# Substitutions in a nanobody modelled against a PRC-barrel protein

The target is a PRC-barrel domain-containing protein from Alphaproteobacteria.

Target sequence: MRIFLPVLFSLIAVPALAQSKMVEVHDRAAMPGFSINADVADDLDVFNQAGQKIGEVEEVVGSTRETPEALVVDFEDQVVDYGPEDRIIPLSAFTFDGSGMVMADGITATEMPRWRD

Starting nanobody, numbered sequentially along the chain: QVQLVESGGGLVQAGGSLRLSCAASGFTGIITRMAWYRQAPGKEREWVAAIIISGGSTRYADSVKGRFTISRDNAKNTVYLQMNSLKPEDTAVYYCNVLSKGADGWYGIYWGQGTQVTVSA

Predicted starting complex, target first:
């Protein structure tokens, strides 16, 4: 008489990914802590800490049209390996240096939400 | 009325040099950065060089480092781009760009009309 020990295979439900709803902000929306509005910000380039251009701001976005929370960045394919998609990067990753947006080191842009608008 | 006027474009053979100028006028605030961008036919506009007015620090795109020099005449609100060792891939319309800080402490951004640079093989 064989005794067979059952292997319990639990199906753990993968949590649904939280999806950020972001909209383009108004041109005159103030960029918190930057002394620029969204209209100026969306014409700026993005640099790394070494001063190399890594992309450009395509849009300023937030949870409402009045409150900037993130930048949509179009990264340079030849300089960085972030893929062809624009990425939503939180404002906390940037400083404005009077010339452009400087992105903090250690941001893995390929793990950031894509922008489809 | 804010105006940015580029000049100094033209036709030059590969290996030659050109000097672009951008005269800024009509600003009520303080100019904080002057920059050059370029746009080749069928391509998106790309940043070339910038000078931050306070301290005079300069930045360059990798494609032009060692060949191009940005400079400024503080007395005239004029920025220059000295372009040496020109290549056919430098052919583009070159645009002047200015950031200005207003009296309210907020920045504005302004573009010139552009000047054509053509580099023949």
């Amino acid at each position: 008489m064989r005794i067979f020990l059952p292997v319990l295979f639990s199906l753990i439900a993968v949590p649904a990914l939280a999806q950020s709803k972001m909209v383009e902000v108004h041109d005159r929306a103030a960029m918190p802590g930057f002394s620029i509005n969204a209209d100026v910000a969306d014409d700026l380039d993005v640099f790394n800490q070494a001063g190399q251009k890594i992309g450009e701001v395509e849009e300023v976005v937030g949870s409402t049209r009045e409150t900037p929370e993130a930048l949509v960045v179009d990264f340079e394919d030849q300089v960085v390996d972030y893929g062809p998609e624009d990425r939503i990067i939180p404002l906390s990753a940037f400083t404005f240096d009077g010339s452009g947006m400087v992105m903090a080191d250690g941001i893995t842009a390929t793990e950031m939400p894509r922008w489809r608008d | 009325q804010v105006q940015l006027v580029e000049s100094g474009g033209g036709l030059v053979q590969a290996g030659g040099s050109l000097r672009l100028s951008c005269a800024a006028s009509g600003f009520t605030g303080i100019i904080t950065r002057m920059a050059w961008y370029r746009q080749a036919p069928g391509k998106e506009r790309e940043w070339v060089a910038a000078i931050i007015i306070s301290g005079g620090s300069t930045r360059y795109a990798d494609s032009v480092k060692g060949r191009f020099t940005i400079s400024r005449d503080n007395a005239k609100n004029t920025v220059y781009l000295q372009m040496n060792s020109l290549k056919p891939e430098d052919t583009a319309v070159y645009y002047c760009n200015v950031l200005s800080k207003g009296a309210d402490g907020w920045y504005g951004i302004y573009w010139g009309q552009g000047t054509q640079v053509t580099v023949s093989a």

All structures here are computed, and the effect of each substitution is inferred from a predicted complex rather than measured.

## CDR1 and CDR2 at the target's S99 loop

The first mutant, I52L in CDR2, has an essentially neutral predicted effect. Isoleucine and leucine both rest against target S99, which suggests that this contact tolerates either branching pattern in a side chain of the same size. The starting design remains the parent sequence, the best so far and the one on which the next mutant is built.

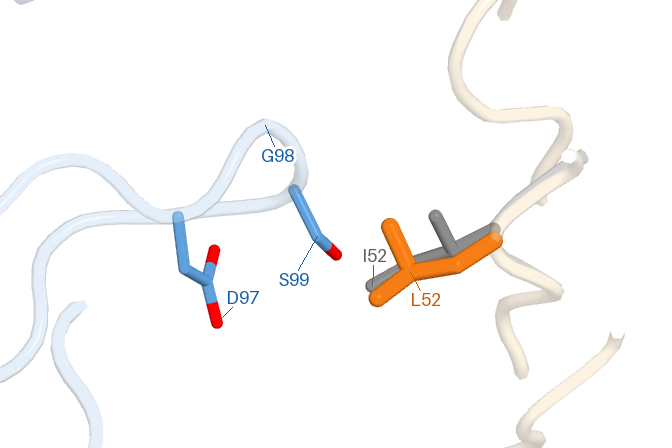
I52L beside target D97, G98 and S99, with the old side chain in gray, the new one in orange and target residues in blue. In every panel, a dashed line is a polar contact in that particular model; the discussion ignores those that don't recur across predictions.

R33S, in CDR1, is favored by the calculation. The arginine lies against target S99 and hydrogen bonds to its backbone. Serine still touches S99 but bonds to the backbone of target G98, and binder T32 gains contact with G98, while framework Y37 loses its packing against target D45. A shorter side chain plausibly lets CDR1 settle closer to the loop. R33S enters the parent sequence.

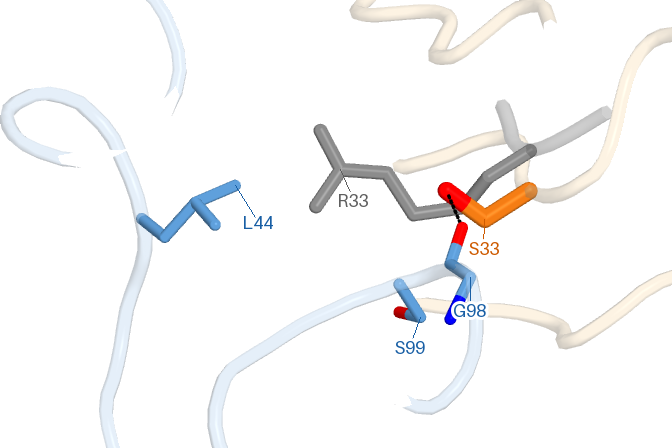
R33S with target L44, G98 and S99.

## CDR3 and CDR1 around target S35, D43 and S99

Y107F, in CDR3, gives a poorer predicted binder. Both rings lie against target S35, I36 and F96, and both residues make a main-chain hydrogen bond with the backbone of S35. These contacts do not explain the cost of removing the hydroxyl, and the mutant is set aside.

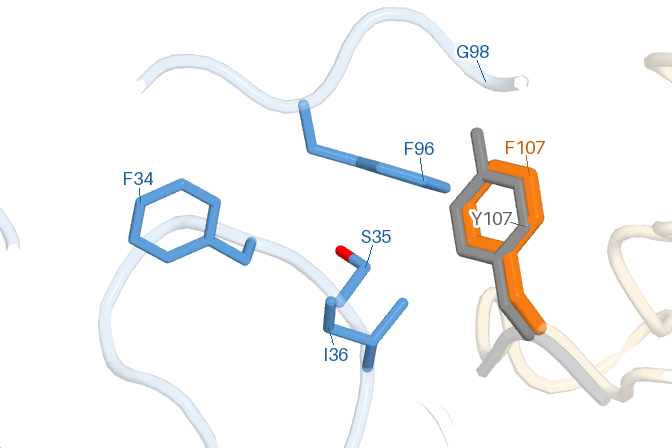
Y107F with target S35, I36 and F96.

The next mutant combines I52L, Y107F and I109M, and the predicted effect is positive. Binder positions 52 and 107 keep their contacts. In CDR3, I109 only grazes target V40 and D43, whereas the longer, more flexible methionine packs against D43. Binder S33 also shifts its hydrogen bond from the target's G98 backbone to S99.

Methionine is a tempting explanation, since neither of the other substitutions helps alone, but it is not tested separately and the three may depend on one another. All three join the parent sequence.

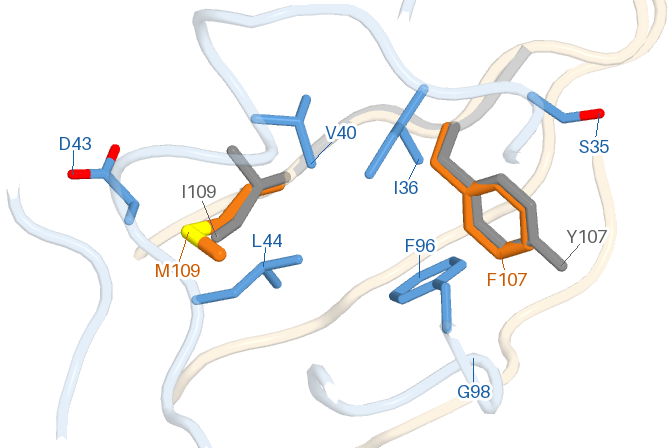
Y107F and I109M with target S35, I36, V40, D43 and F96.

The reversion S33R is strongly disfavored. Arginine again bonds to the backbone of target S99, but binder T32 loses both its hydrogen bond and its packing with target G98. Binder L99 trades target L44 for F96, and framework E44 comes near the like-charged target D74. The long side chain appears to keep its own contact at its neighbor's expense.

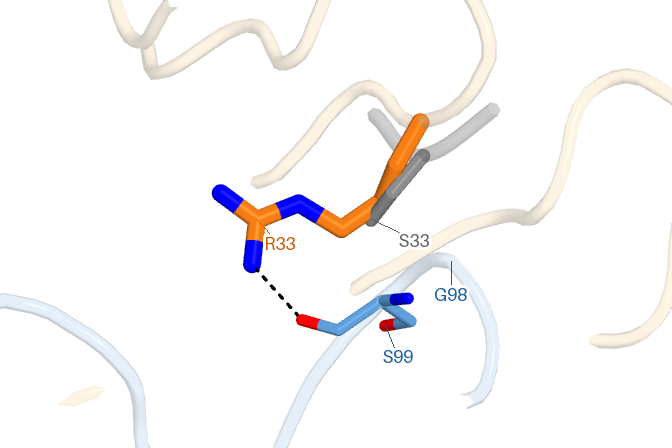
S33R beside target G98 and S99.

W106L, in CDR3, has a large negative predicted effect. Tryptophan spans target A30, S35 and I36, while leucine reaches only the latter two. Hydrophobic character alone seems insufficient here, probably because it takes the broad indole ring to cover the patch.

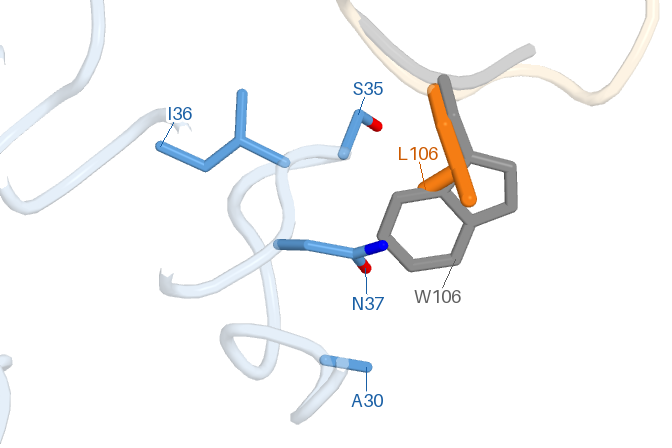
W106L with target A30, S35 and I36.

Together, S33P, R59I and F107D make a far poorer predicted binder, for which no reliable placement emerges. Proline lacks the hydroxyl of S33, isoleucine cannot form the salt bridge between R59 in CDR2 and target D97, and aspartate puts a charge where F107 meets the hydrophobic target residues I36 and F96. Any of these could contribute.

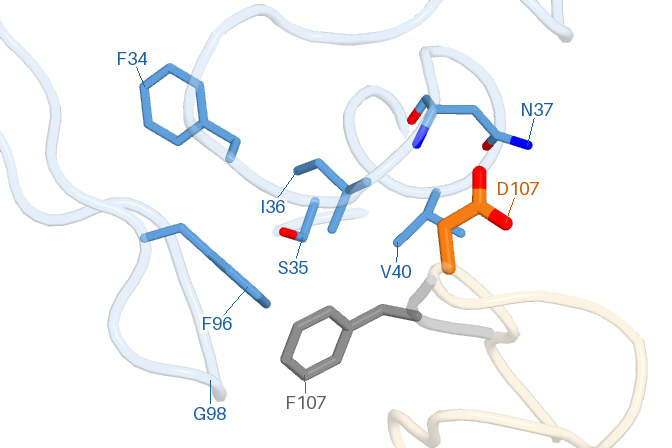
F107D near target S35, I36 and F96, with the mutant superimposed on the parent's pose.

S33I alone is also strongly disfavored. The binding geometry becomes uncertain, so new contacts cannot be assigned. Serine hydrogen bonds to target S99, and a bulkier, branched side chain with no polar group presumably fits that space poorly.

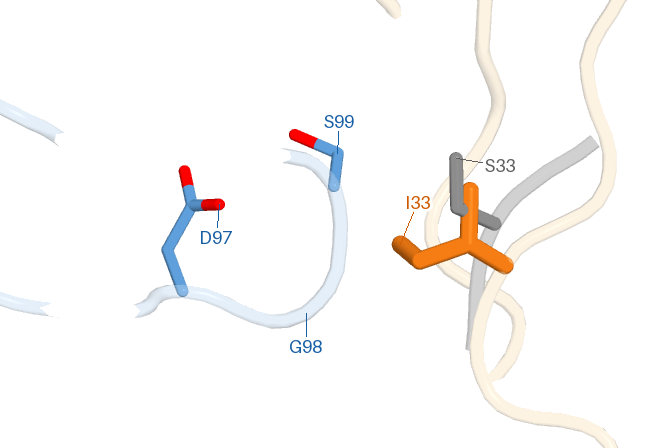
S33I beside target D97, G98 and S99.

For G105K, in CDR3, the predicted effect is large and negative. Glycine and lysine each merely brush target S35, so the contacts offer no explanation. One possibility is that glycine permits a backbone conformation that positions the adjacent W106 and F107.

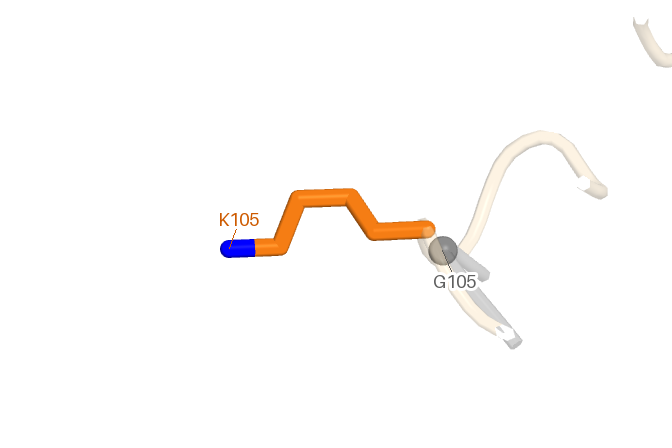
G105K, with no target residue near enough to be drawn.

The combination of S33H, G105T and M109I is heavily disfavored, and the nanobody cannot be placed with confidence. It enlarges the residue facing target S99, removes the flexible glycine and replaces the methionine lying against target D43. The separate costs cannot be resolved.

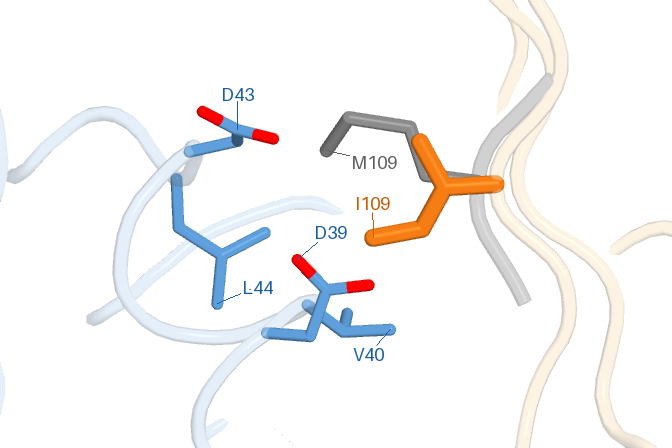
M109I near target V40 and D43, with the mutant overlaid on the parent's pose.

T32D, in CDR1, yields a much poorer predicted binder. Threonine packs against target G98 and bonds to its backbone, whereas aspartate scarcely reaches it. Binder S33 moves its hydrogen bond from target S99 to G98, and binder R59 and L99 gain contacts with target S99 and F96, respectively, without making up the loss. A carboxylate cannot donate a hydrogen bond as a hydroxyl does, and may be unwelcome near target D97.

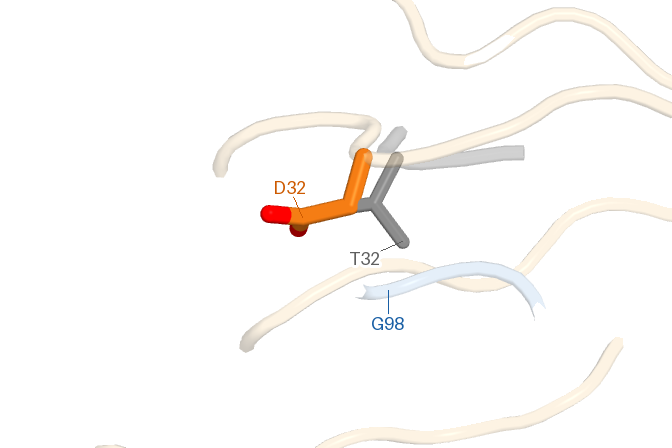
T32D beside target G98.

The calculation strongly disfavors W106T and gives no dependable pose. Threonine is probably much too small to cover target A30, S35 and I36 as tryptophan does, in keeping with the result for leucine.

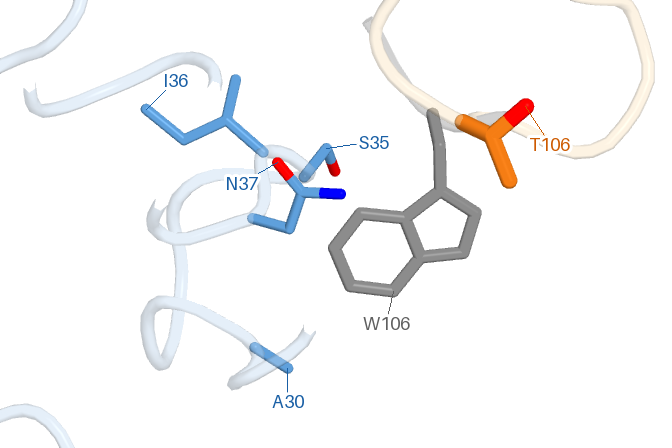
W106T near target A30, S35 and I36, with the mutant placed in the parent's pose.

S33D has a large negative predicted effect. The nanobody adopts a different pose, in which residue 33 leaves target S99 to touch P90 and hydrogen bond to S92. As with T32D, a negative charge may be poorly suited to the loop that carries target D97.

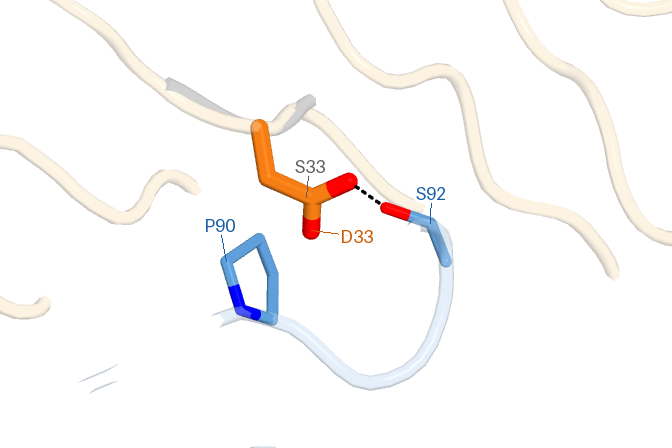
S33D with target P90 and S92, with the parent nanobody superimposed on the new pose.

## The three CDRs around target D43, D97 and S99

A mutant carrying T32S, R59L and K101Y is a far poorer predicted binder, with no well-defined position on the target. In the parent sequence, T32 contacts target G98, R59 lies against target F47 and pairs with D97, and K101 in CDR3 has no consistent partner. Loss of the salt bridge is a plausible cause, although this mutant does not isolate it.

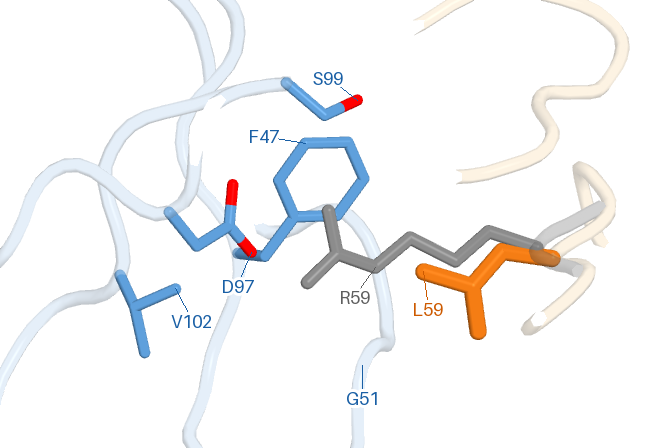
R59L near target F47 and D97, with the mutant overlaid on the parent's pose.

M109Y is strongly disfavored and leaves the arrangement of the complex uncertain. Methionine can bend to lie against D43 in a target helix, and a wide, rigid aromatic ring may be unable to do the same.

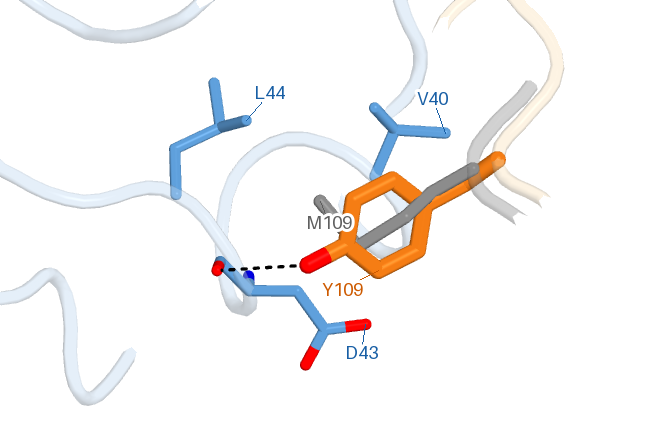
M109Y with target V40, D43 and L44.

The predicted effect of S33G is negative, though less so than for arginine, isoleucine or aspartate. Glycine loses the hydrogen bond to target S99 and makes only glancing contact with G98 and S99. Small size thus seems to be part of the requirement, with the serine side chain adding useful contacts of its own. The parent sequence keeps S33.

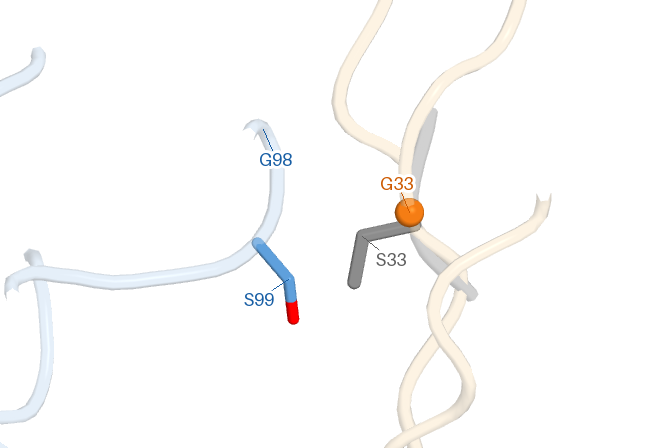
S33G beside target G98 and S99.

L99I, in the nanobody's CDR3, produces a better predicted binder. Leucine touches target L44 and S99, while isoleucine touches only S99, so the contacts do not account for the gain. Branching nearer the backbone may help to steady the base of CDR3. L99I is carried into the parent sequence.

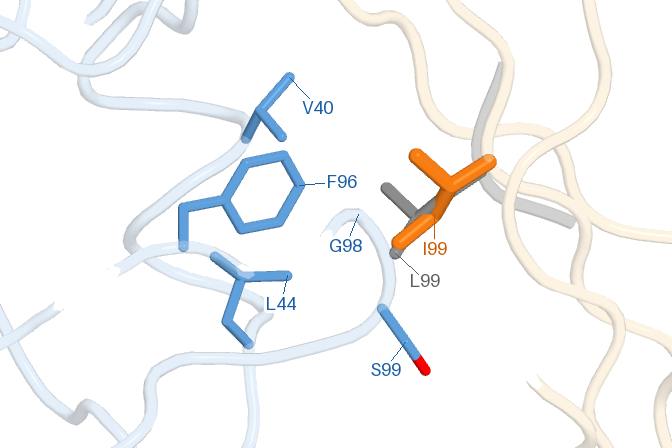
Binder L99I with target L44, F96 and S99.

L52V, R59I and M109L together are strongly disfavored, and no trustworthy pose results. The substitutions shorten a side chain resting on target S99, remove the charge that pairs with target D97 and introduce branching beside target D43. Here too, the role of R59 cannot be separated from the accompanying changes, and the parent sequence stands.

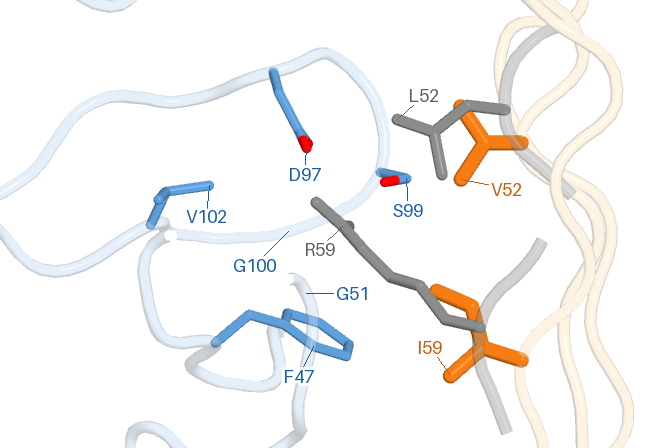
R59I and L52V with target F47, D97 and S99.

## The interface as a whole

The best design carries R33S, I52L, L99I, Y107F and I109M. It is a far better predicted binder than the starting nanobody, and its interface is modelled with confidence.

Final sequence: QVQLVESGGGLVQAGGSLRLSCAASGFTGIITSMAWYRQAPGKEREWVAAILISGGSTRYADSVKGRFTISRDNAKNTVYLQMNSLKPEDTAVYYCNVISKGADGWFGMYWGQGTQVTVSA

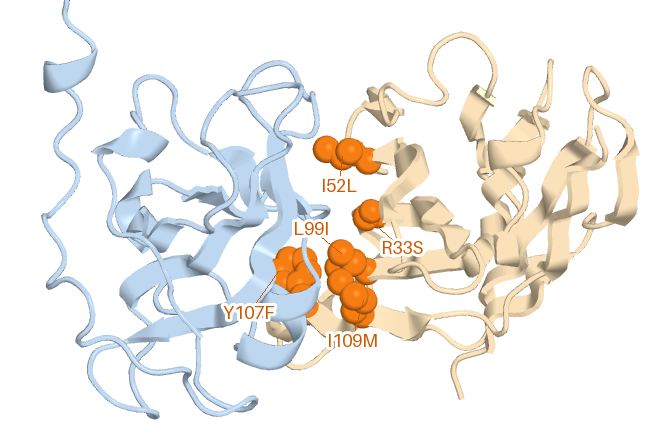
The final complex, with the target in pale blue, the nanobody in pale orange and side chains that differ from the start as orange spheres.

At the target's G98 and S99, the predictions favor small, uncharged hydroxyl side chains, supplied by binder T32 and S33. Aliphatic residues at binder positions 52 and 99 also rest against target S99, with isoleucine preferred to leucine at 99. Binder R59 pairs with target D97 and appears worth keeping, although it is replaced only in combinations. Framework Y37 bonds to target D45, and framework W47 covers target D45, F47 and K53; neither position is varied.

In CDR3, the predictions favor glycine at 105, tryptophan at 106 across target A30, S35 and I36, and an aromatic residue at 107 that meets target I36 and F96 while pairing its backbone with S35. A flexible methionine at 109, against target D43, is favored in company with L52 and F107. The calculations argue against aspartate at 32 or 33, bulky residues or glycine at 33, lysine at 105, smaller side chains at 106 and tyrosine at 109.